Substitutions in a nanobody against a bacterial DUF4222 protein

The target is a bacterial DUF4222 domain-containing protein, possibly just one domain of it: MQKGFNSDITVRGQKYHVQTEDWGMQNPFLVSRIFCNGAVMKTIKIPHEQVLKSGSTHKEDAIRHALHRQHSTIIDTLMAGGMP

The starting binder is a 126-residue nanobody: QVQLQESGGGLVMTGGSLRLSCAVSGRTFIIDTMAWFRQAPGKEREFVSGMNLFGDKTYSADSVKDRFTISRDKTKNTVYLQMNSLKPEDTAVYYCAAGDHYDVDNPYDESNFDYWGQGTQVTVSS

Co-folded model of the target and the binder:
Amino acid sequence: MQKGFNSDITVRGQKYHVQTEDWGMQNPFLVSRIFCNGAVMKTIKIPHEQVLKSGSTHKEDAIRHALHRQHSTIIDTLMAGGMP
Amino acid sequence: QVQLQESGGGLVMTGGSLRLSCAVSGRTFIIDTMAWFRQAPGKEREFVSGMNLFGDKTYSADSVKDRFTISRDKTKNTVYLQMNSLKPEDTAVYYCAAGDHYDVDNPYDESNFDYWGQGTQVTVSS
């Protein structure tokens, strides 16, 4: 289970909180939740296998960077006026 | 949009030292990797040294690994290249580069970097 990311952003006066977590090997997903006004507006769930190369010994590094990439992509989309 | 600005280049004697700086601005939250590349006249651009987002993994090309050190100051959004024991063959334009992804098997391939500075000239004289 790798350390996740949390961000607070304001876009056109609307506040969002974005949380991205690694649910670990027992539930192998990278899960992002977008909060607005205290409620989850959207959940993005990506399986570990989608971000891992077969046979790689660098699985922990791949998950760490995938969490960052997933989180950053969501922030970028929100700042551009979209919803991931 | 990420903007990179190198500084600290110049003329230095063989055996001397120089520290390059790369100021990073813009949407810095998307950056996953940072690296230094260099290009000597008539040669292809080559990797010098790089580091991951977390700062716990660095790599340098064999030709410089005992002499050059990459580092960063997270509070200033600045990446450095400390160059010691400089040789005439280190003469080149040095580029700071940033990528928004990390290839764990080949993290410092040039194709992984989407953002580049203008470059700073380093000249090492005999």
């Amino acid at each position: 289970m790798q350390k996740g990311f949390n961000s607070d952003i304001t876009v056109r006066g609307q506040k969002y909180h974005v949380q991205t977590e690694d649910w670990g090997m027992q539930n192998p997903f990278l899960v992002s939740r977008i909060f607005c006004n205290g409620a989850v507006m959207k959940t993005i769930k990506i399986p570990h296998e989608q971000v891992l190369k077969s046979g790689s010994t660098h699985k922990e590094d791949a998950i760490r960077h995938a969490l960052h990439r997933q989180h950053s992509t969501i922030i970028d989309t929100l700042m551009a006026g979209g919803m991931p | 949009q990420v903007q990179l600005q190198e500084s600290g280049g110049g003329l230095v004697m063989t055996g001397g030292s120089l520290r390059l700086s790369c100021a990073v601005s813009g949407r810095t939250f998307i950056i996953d990797t940072m690296a230094w590349f260099r290009q000597a006249p008539g040669k292809e651009r080559e990797f010098v040294s790089g580091m991951n987002l977390f700062g716990d993994k660095t790599y340098s090309a064999d030709s410089v690994k005992d002499r050059f050190t990459i580092s960063r100051d997270k509070t200033k959004n600045t990446v450095y290249l400390q160059m010691n024991s400089l040789k005439p063959e280190d003469t080149a334009v040095y580029y700071c580069a940033a990528g928004d992804h990390y290839d764990v098997d080949n993290p410092y391939d040039e194709s992984n970097f989407d953002y580049w500075g203008q470059g700073t000239q380093v000249t090492v004289s005999s």

All structures and binding outcomes here are computer predictions, not measurements. Residues are numbered sequentially along each chain, without an antibody numbering scheme.

The nanobody starts with its three binding loops against a mostly helical surface. In CDR1, Arg27 forms a salt bridge with target Asp76, Phe29 rests against target Ser72 and Ile75, and Asp32 hydrogen-bonds to target His65 and His68. CDR2 covers the target's Asp61, Arg64, His65 and His68, while CDR3 extends from target His65 to a loop bearing Lys53 and His58. Each round alters the parent sequence, meaning the best binder so far.

Round 1. Problem: What does D32S in CDR1 do? Solution: It is expected to reduce affinity, and the variant cannot be placed reliably. Serine is shorter than aspartate and uncharged, so it probably cannot maintain the hydrogen bonds to target His65 and His68.

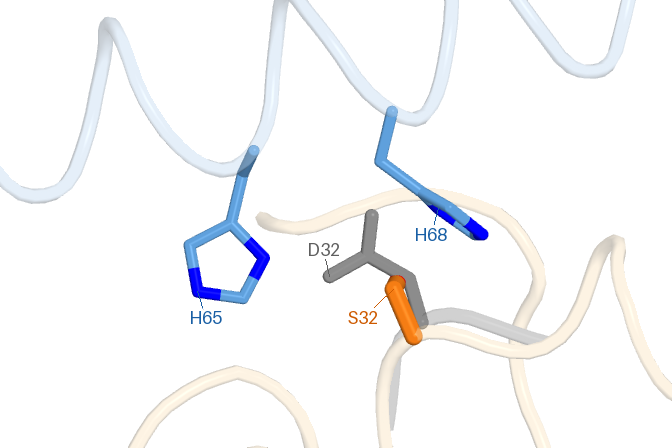
D32S overlaid on the parent's pose near target His65 and His68, with the old side chain gray, the new one orange and target residues blue. Dashes in these pictures mark polar contacts in a single prediction; the text counts only contacts that most of the models share.

Round 2. Problem: How does D105V in CDR3 fare? Solution: Predicted affinity decreases, leaving the pose uncertain. Asp105 forms a salt bridge with target Lys53 and a hydrogen bond with target His58, and valine's hydrocarbon side chain can supply neither.

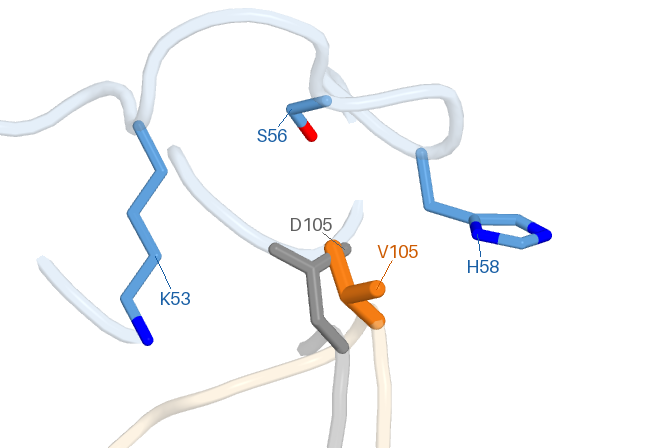
D105V with target Lys53, Ser56 and His58.

Round 3. Problem: What follows from combining F29Q in CDR1 with F54Y in CDR2? Solution: The pair is predicted to be damaging, with no dependable pose. Both changes add polarity where phenylalanines lie against the target, Phe29 at Ser72 and Ile75, and Phe54 at Arg64 and His65. Either could be responsible.

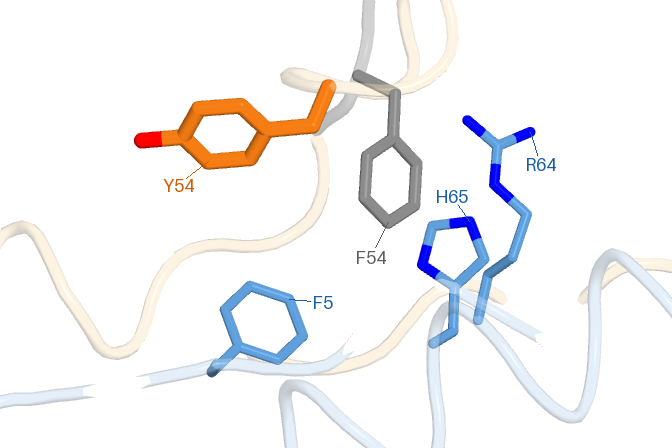
F54Y overlaid on the parent's pose near target Phe5, Arg64 and His65.

Round 4. Problem: What about F54Y alone? Solution: It is expected to reduce affinity, again without a reliable pose. The added hydroxyl may fit poorly beside target Arg64 and His65. This substitution could account for the previous result, leaving the effect of F29Q unknown.

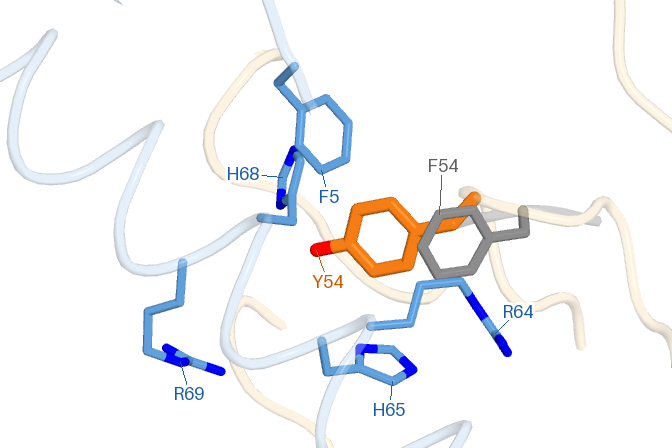
F54Y with target Phe5, Arg64, His65 and His68.

Round 5. Problem: What happens with N52S in CDR2 and Y102E in CDR3? Solution: Predicted affinity decreases, and the binding arrangement is unclear. In the parent, Asn52 only grazes target His65, while Tyr102 lies against it. Trading that ring for a carboxylate may be costly, but the two effects cannot be separated.

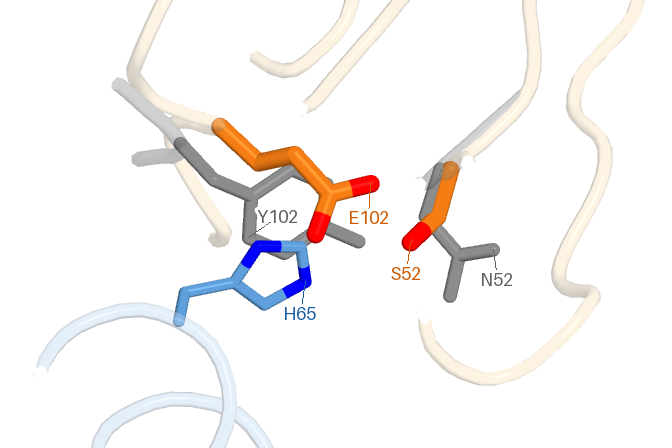
Y102E and N52S overlaid on the parent's pose near target His65.

Round 6. Problem: How do F54Q and Y102T fare together? Solution: They are predicted to be damaging, and no trustworthy pose emerges. Both replace rings touching target His65 with smaller polar groups, plausibly leaving it poorly covered.

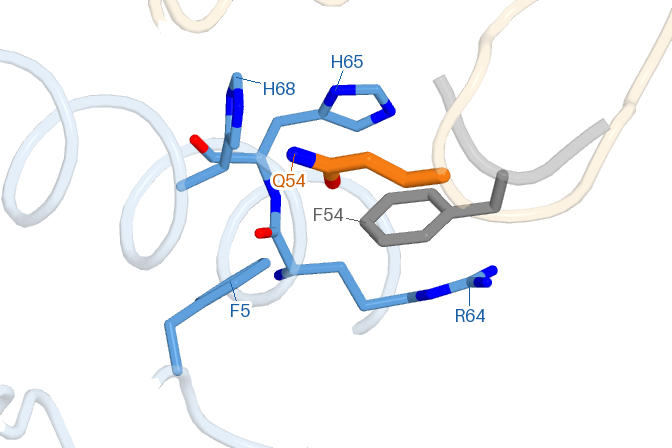
F54Q overlaid on the parent's pose near target Arg64, His65 and His68.

Round 7. Problem: What do V104H and D105E do in CDR3? Solution: The pair is expected to reduce affinity, with the pose in doubt. Histidine may crowd the space Val104 fills among target His58, Asp61 and Ala62. Glutamate keeps the charge that pairs with target Lys53 but may overreach. Neither is tested alone.

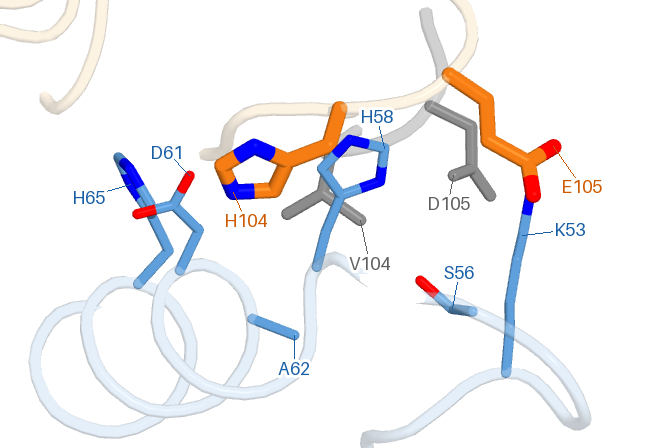
V104H and D105E overlaid on the parent's pose near target Lys53, His58, Asp61 and Ala62.

Round 8. Problem: What is the effect of H101Y in CDR3? Solution: Predicted affinity increases greatly, and this becomes the parent sequence. His101 only brushes target Arg69, whereas tyrosine settles against it, as aromatic rings often do with arginine. Binder Asp32 gains a salt bridge to Arg69, and binder Asn52 closes against target His65. These gains apparently outweigh changes at target Asp61, which loses its salt bridge to binder Lys57 and nears the like-charged binder Asp56.

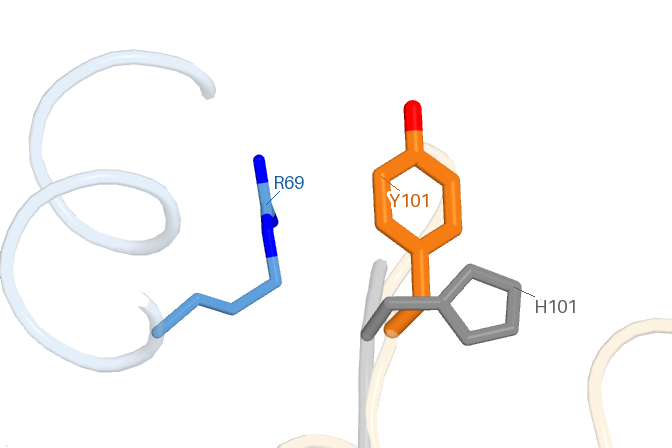
H101Y with target Arg69.

Round 9. Problem: What comes of L53W in CDR2 together with Y59R? Solution: The pair is expected to enhance affinity, and both are carried forward. Leu53 touches target His68; tryptophan also hydrogen-bonds to it and reaches target Phe5. Binder Ile30 gains contact with target Asp76 and binder Asn52 hydrogen-bonds to target His65, although binder Phe29 loses some contacts. Position 59 makes no lasting target contact before or after, so tryptophan is the likelier contributor, though it is not isolated.

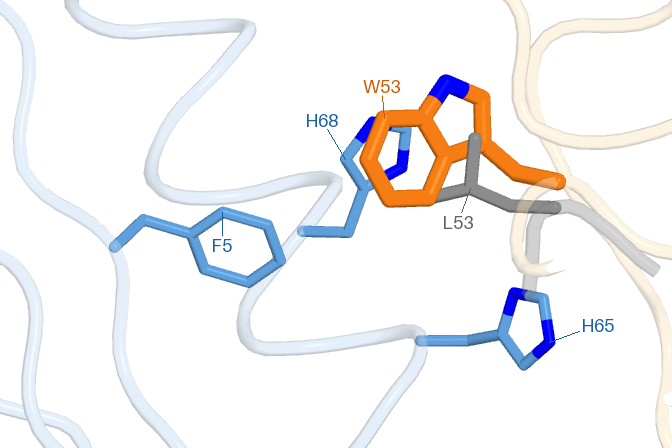
L53W with target Phe5, His65 and His68.

Round 10. Problem: How does Y102H fare? Solution: Predicted affinity decreases sharply. Histidine still touches target His65, but binder Asp32 loses its salt bridge and packing with target Arg69, and binder Ile30 leaves target Asp76. The larger tyrosine may brace the surrounding interface.

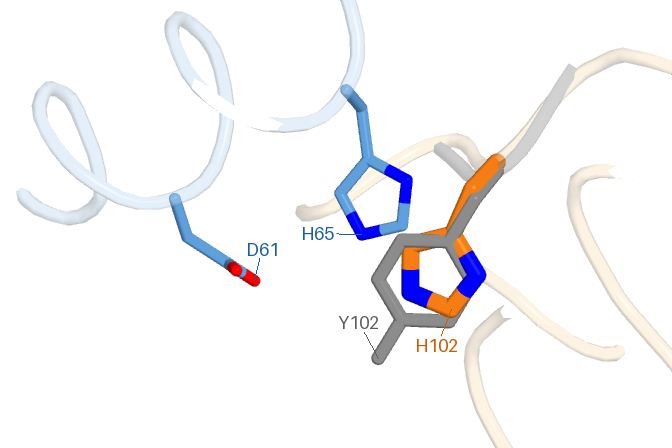
Y102H with target Asp61 and His65.

Round 11. Problem: What do R27W and F29W do in CDR1? Solution: Together they are predicted to be very damaging. Trp27 touches target Asp76 but cannot form arginine's salt bridge. Trp29 stays at target Ser72 and Ile75, while binder Ile30, Asp32 and Asn52 each lose an interaction. Lost charge, added bulk or both could be responsible.

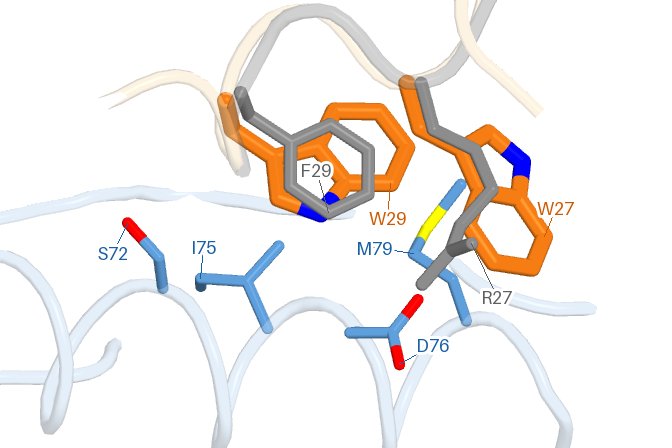
R27W and F29W with target Ser72, Ile75, Asp76 and Met79.

Round 12. Problem: What follows from D32R? Solution: It is expected to reduce affinity greatly, and no reliable pose is found. The parent's aspartate links target His65, His68 and Arg69. Arginine puts a long, positive side chain there, which Arg69 probably repels.

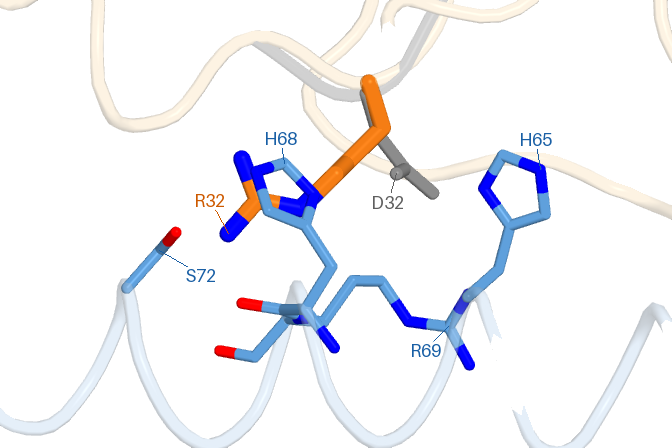
D32R overlaid on the parent's pose near target His65, His68 and Arg69.

Round 13. Problem: What does V104N do? Solution: Predicted affinity decreases steeply. Asparagine gains a hydrogen bond to target Asp61 but loses valine's contact with target Ala62. Binder Asn52 and Trp53 also lose their hydrogen bonds to target His65 and His68, respectively. A compact nonpolar group seems to seat this loop better.

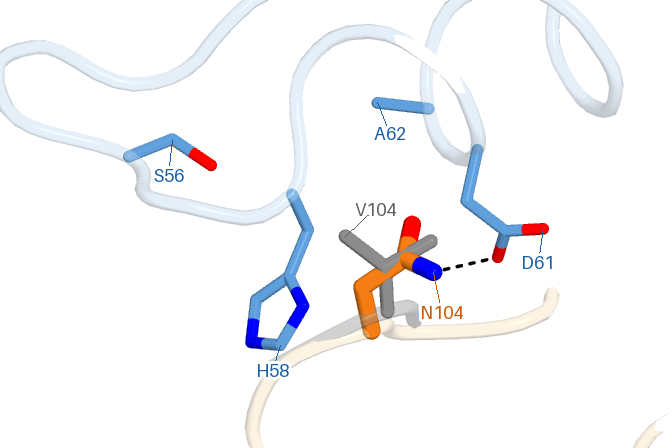
V104N with target His58, Asp61 and Ala62.

Round 14. Problem: How does D32E fare? Solution: It is predicted to be highly damaging. Glutamate retains the hydrogen bonds to target His65 and His68, but no longer packs against His65, and a hydrogen bond to the backbone of target Arg69 replaces the salt bridge. Despite added contacts elsewhere, side-chain length appears to matter alongside charge.

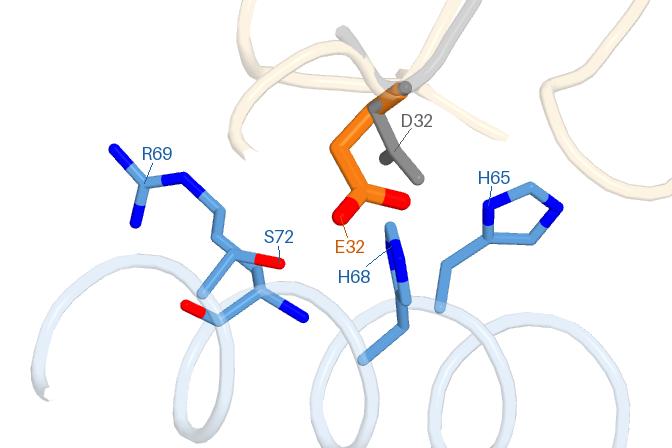
D32E with target His65, His68 and Arg69.

Round 15. Problem: What is the effect of Y101L? Solution: It is expected to reduce affinity. Leucine still touches target Arg69, but binder Asp32 loses its packing and salt bridge with that residue. Tyrosine may hold Arg69 in position in a way that neither leucine nor the original histidine does.

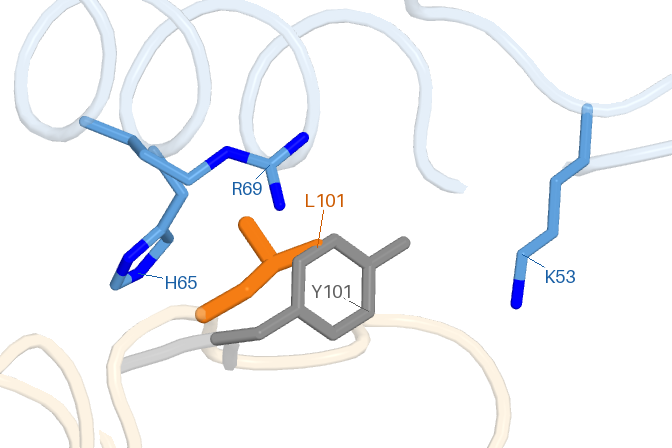
Y101L with target Lys53, His65 and Arg69.

Round 16. Problem: What does Y102T do by itself? Solution: Predicted affinity decreases markedly. Threonine keeps contact with target His65, but binder Asn52 loses its hydrogen bond there, and binder Asp32 parts from target Arg69. A restored salt bridge from binder Lys57 to target Asp61 does not compensate, again suggesting a supporting role for tyrosine.

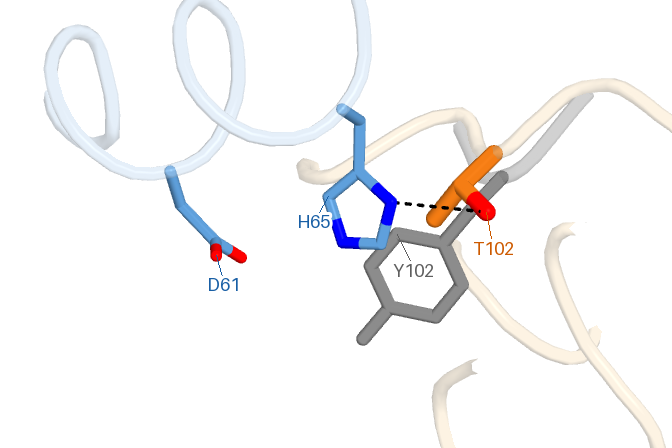
Y102T with target Asp61 and His65.

Round 17. Problem: What comes of N52D? Solution: It is expected to reduce affinity substantially. Aspartate preserves the hydrogen bond and packing with target His65 but brings negative charge near target Asp61. Repulsion may shift the loops, since the salt bridge from binder Asp32 to target Arg69 also disappears.

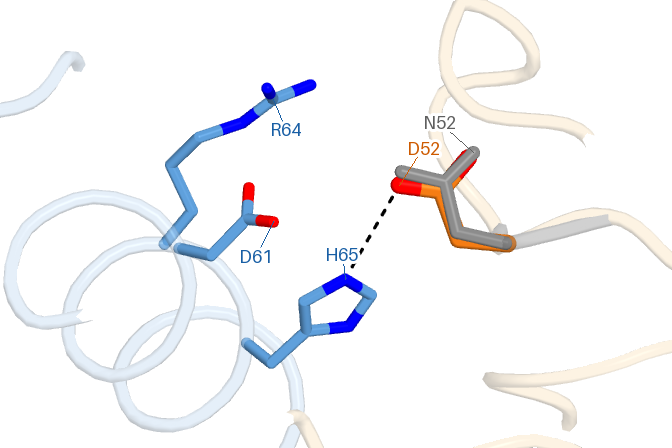
N52D with target Asp61, Arg64 and His65.

Round 18. Problem: How does F29L fare? Solution: It is predicted to be advantageous and is kept. Leucine retains the backbone hydrogen bond to target Ser72 and the contact with target Ile75, while giving up contact with target Asp76. These contacts do not explain the gain.

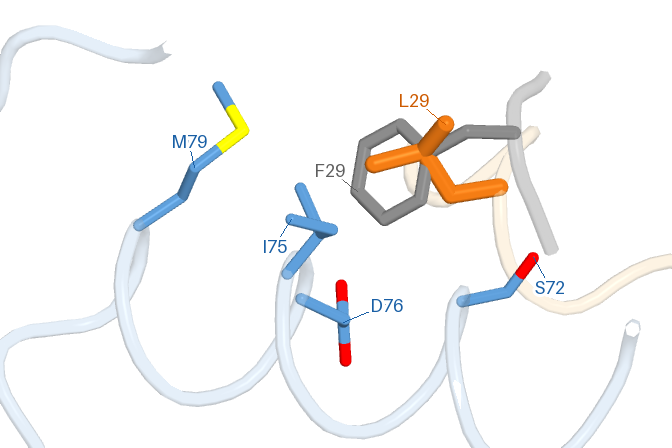
F29L with target Ser72, Ile75, Asp76 and Met79.

The best design carries F29L, L53W, Y59R and H101Y, with a confidently modelled interface and far higher predicted affinity than the start: QVQLQESGGGLVMTGGSLRLSCAVSGRTLIIDTMAWFRQAPGKEREFVSGMNWFGDKTRSADSVKDRFTISRDKTKNTVYLQMNSLKPEDTAVYYCAAGDYYDVDNPYDESNFDYWGQGTQVTVSS

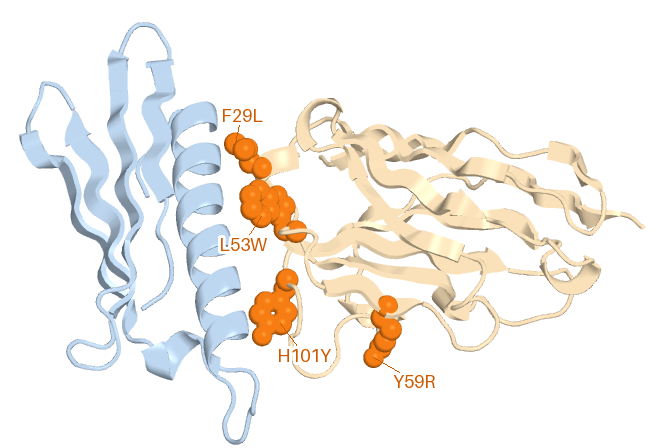
The final complex, with the target pale blue, the binder pale orange and the side chains that differ from the start as orange spheres.

The predictions favor a binder organized around target His65, His68 and Arg69. Binder Asp32 reaches all three and seems to need both its short length and its negative charge. Around it, the favored binder residues are Tyr101 against Arg69, and Tyr102, Phe54 and a neutral Asn52 against His65. Binder Trp53, introduced only together with Arg59, spans target Phe5 and His68.

Farther out, the predictions favor leucine at binder position 29 beside target Ile75, and a compact valine at 104 beside target Ala62. Binder Asp105 fares better than valine, and in the final model hydrogen-bonds to target Ser56. Salt bridges join binder Arg27, Asp56 and Asp103 to target Asp76, Arg64 and Lys53, respectively, though none is tested alone.

The predictions argue against resizing or reversing the charge of binder Asp32, shrinking either tyrosine at 101 or 102, adding a hydroxyl at 54, making 104 polar, or placing an acid at 52. Even a substitution that keeps its own contacts tends to fare worse when the salt bridge between binder Asp32 and target Arg69 is lost.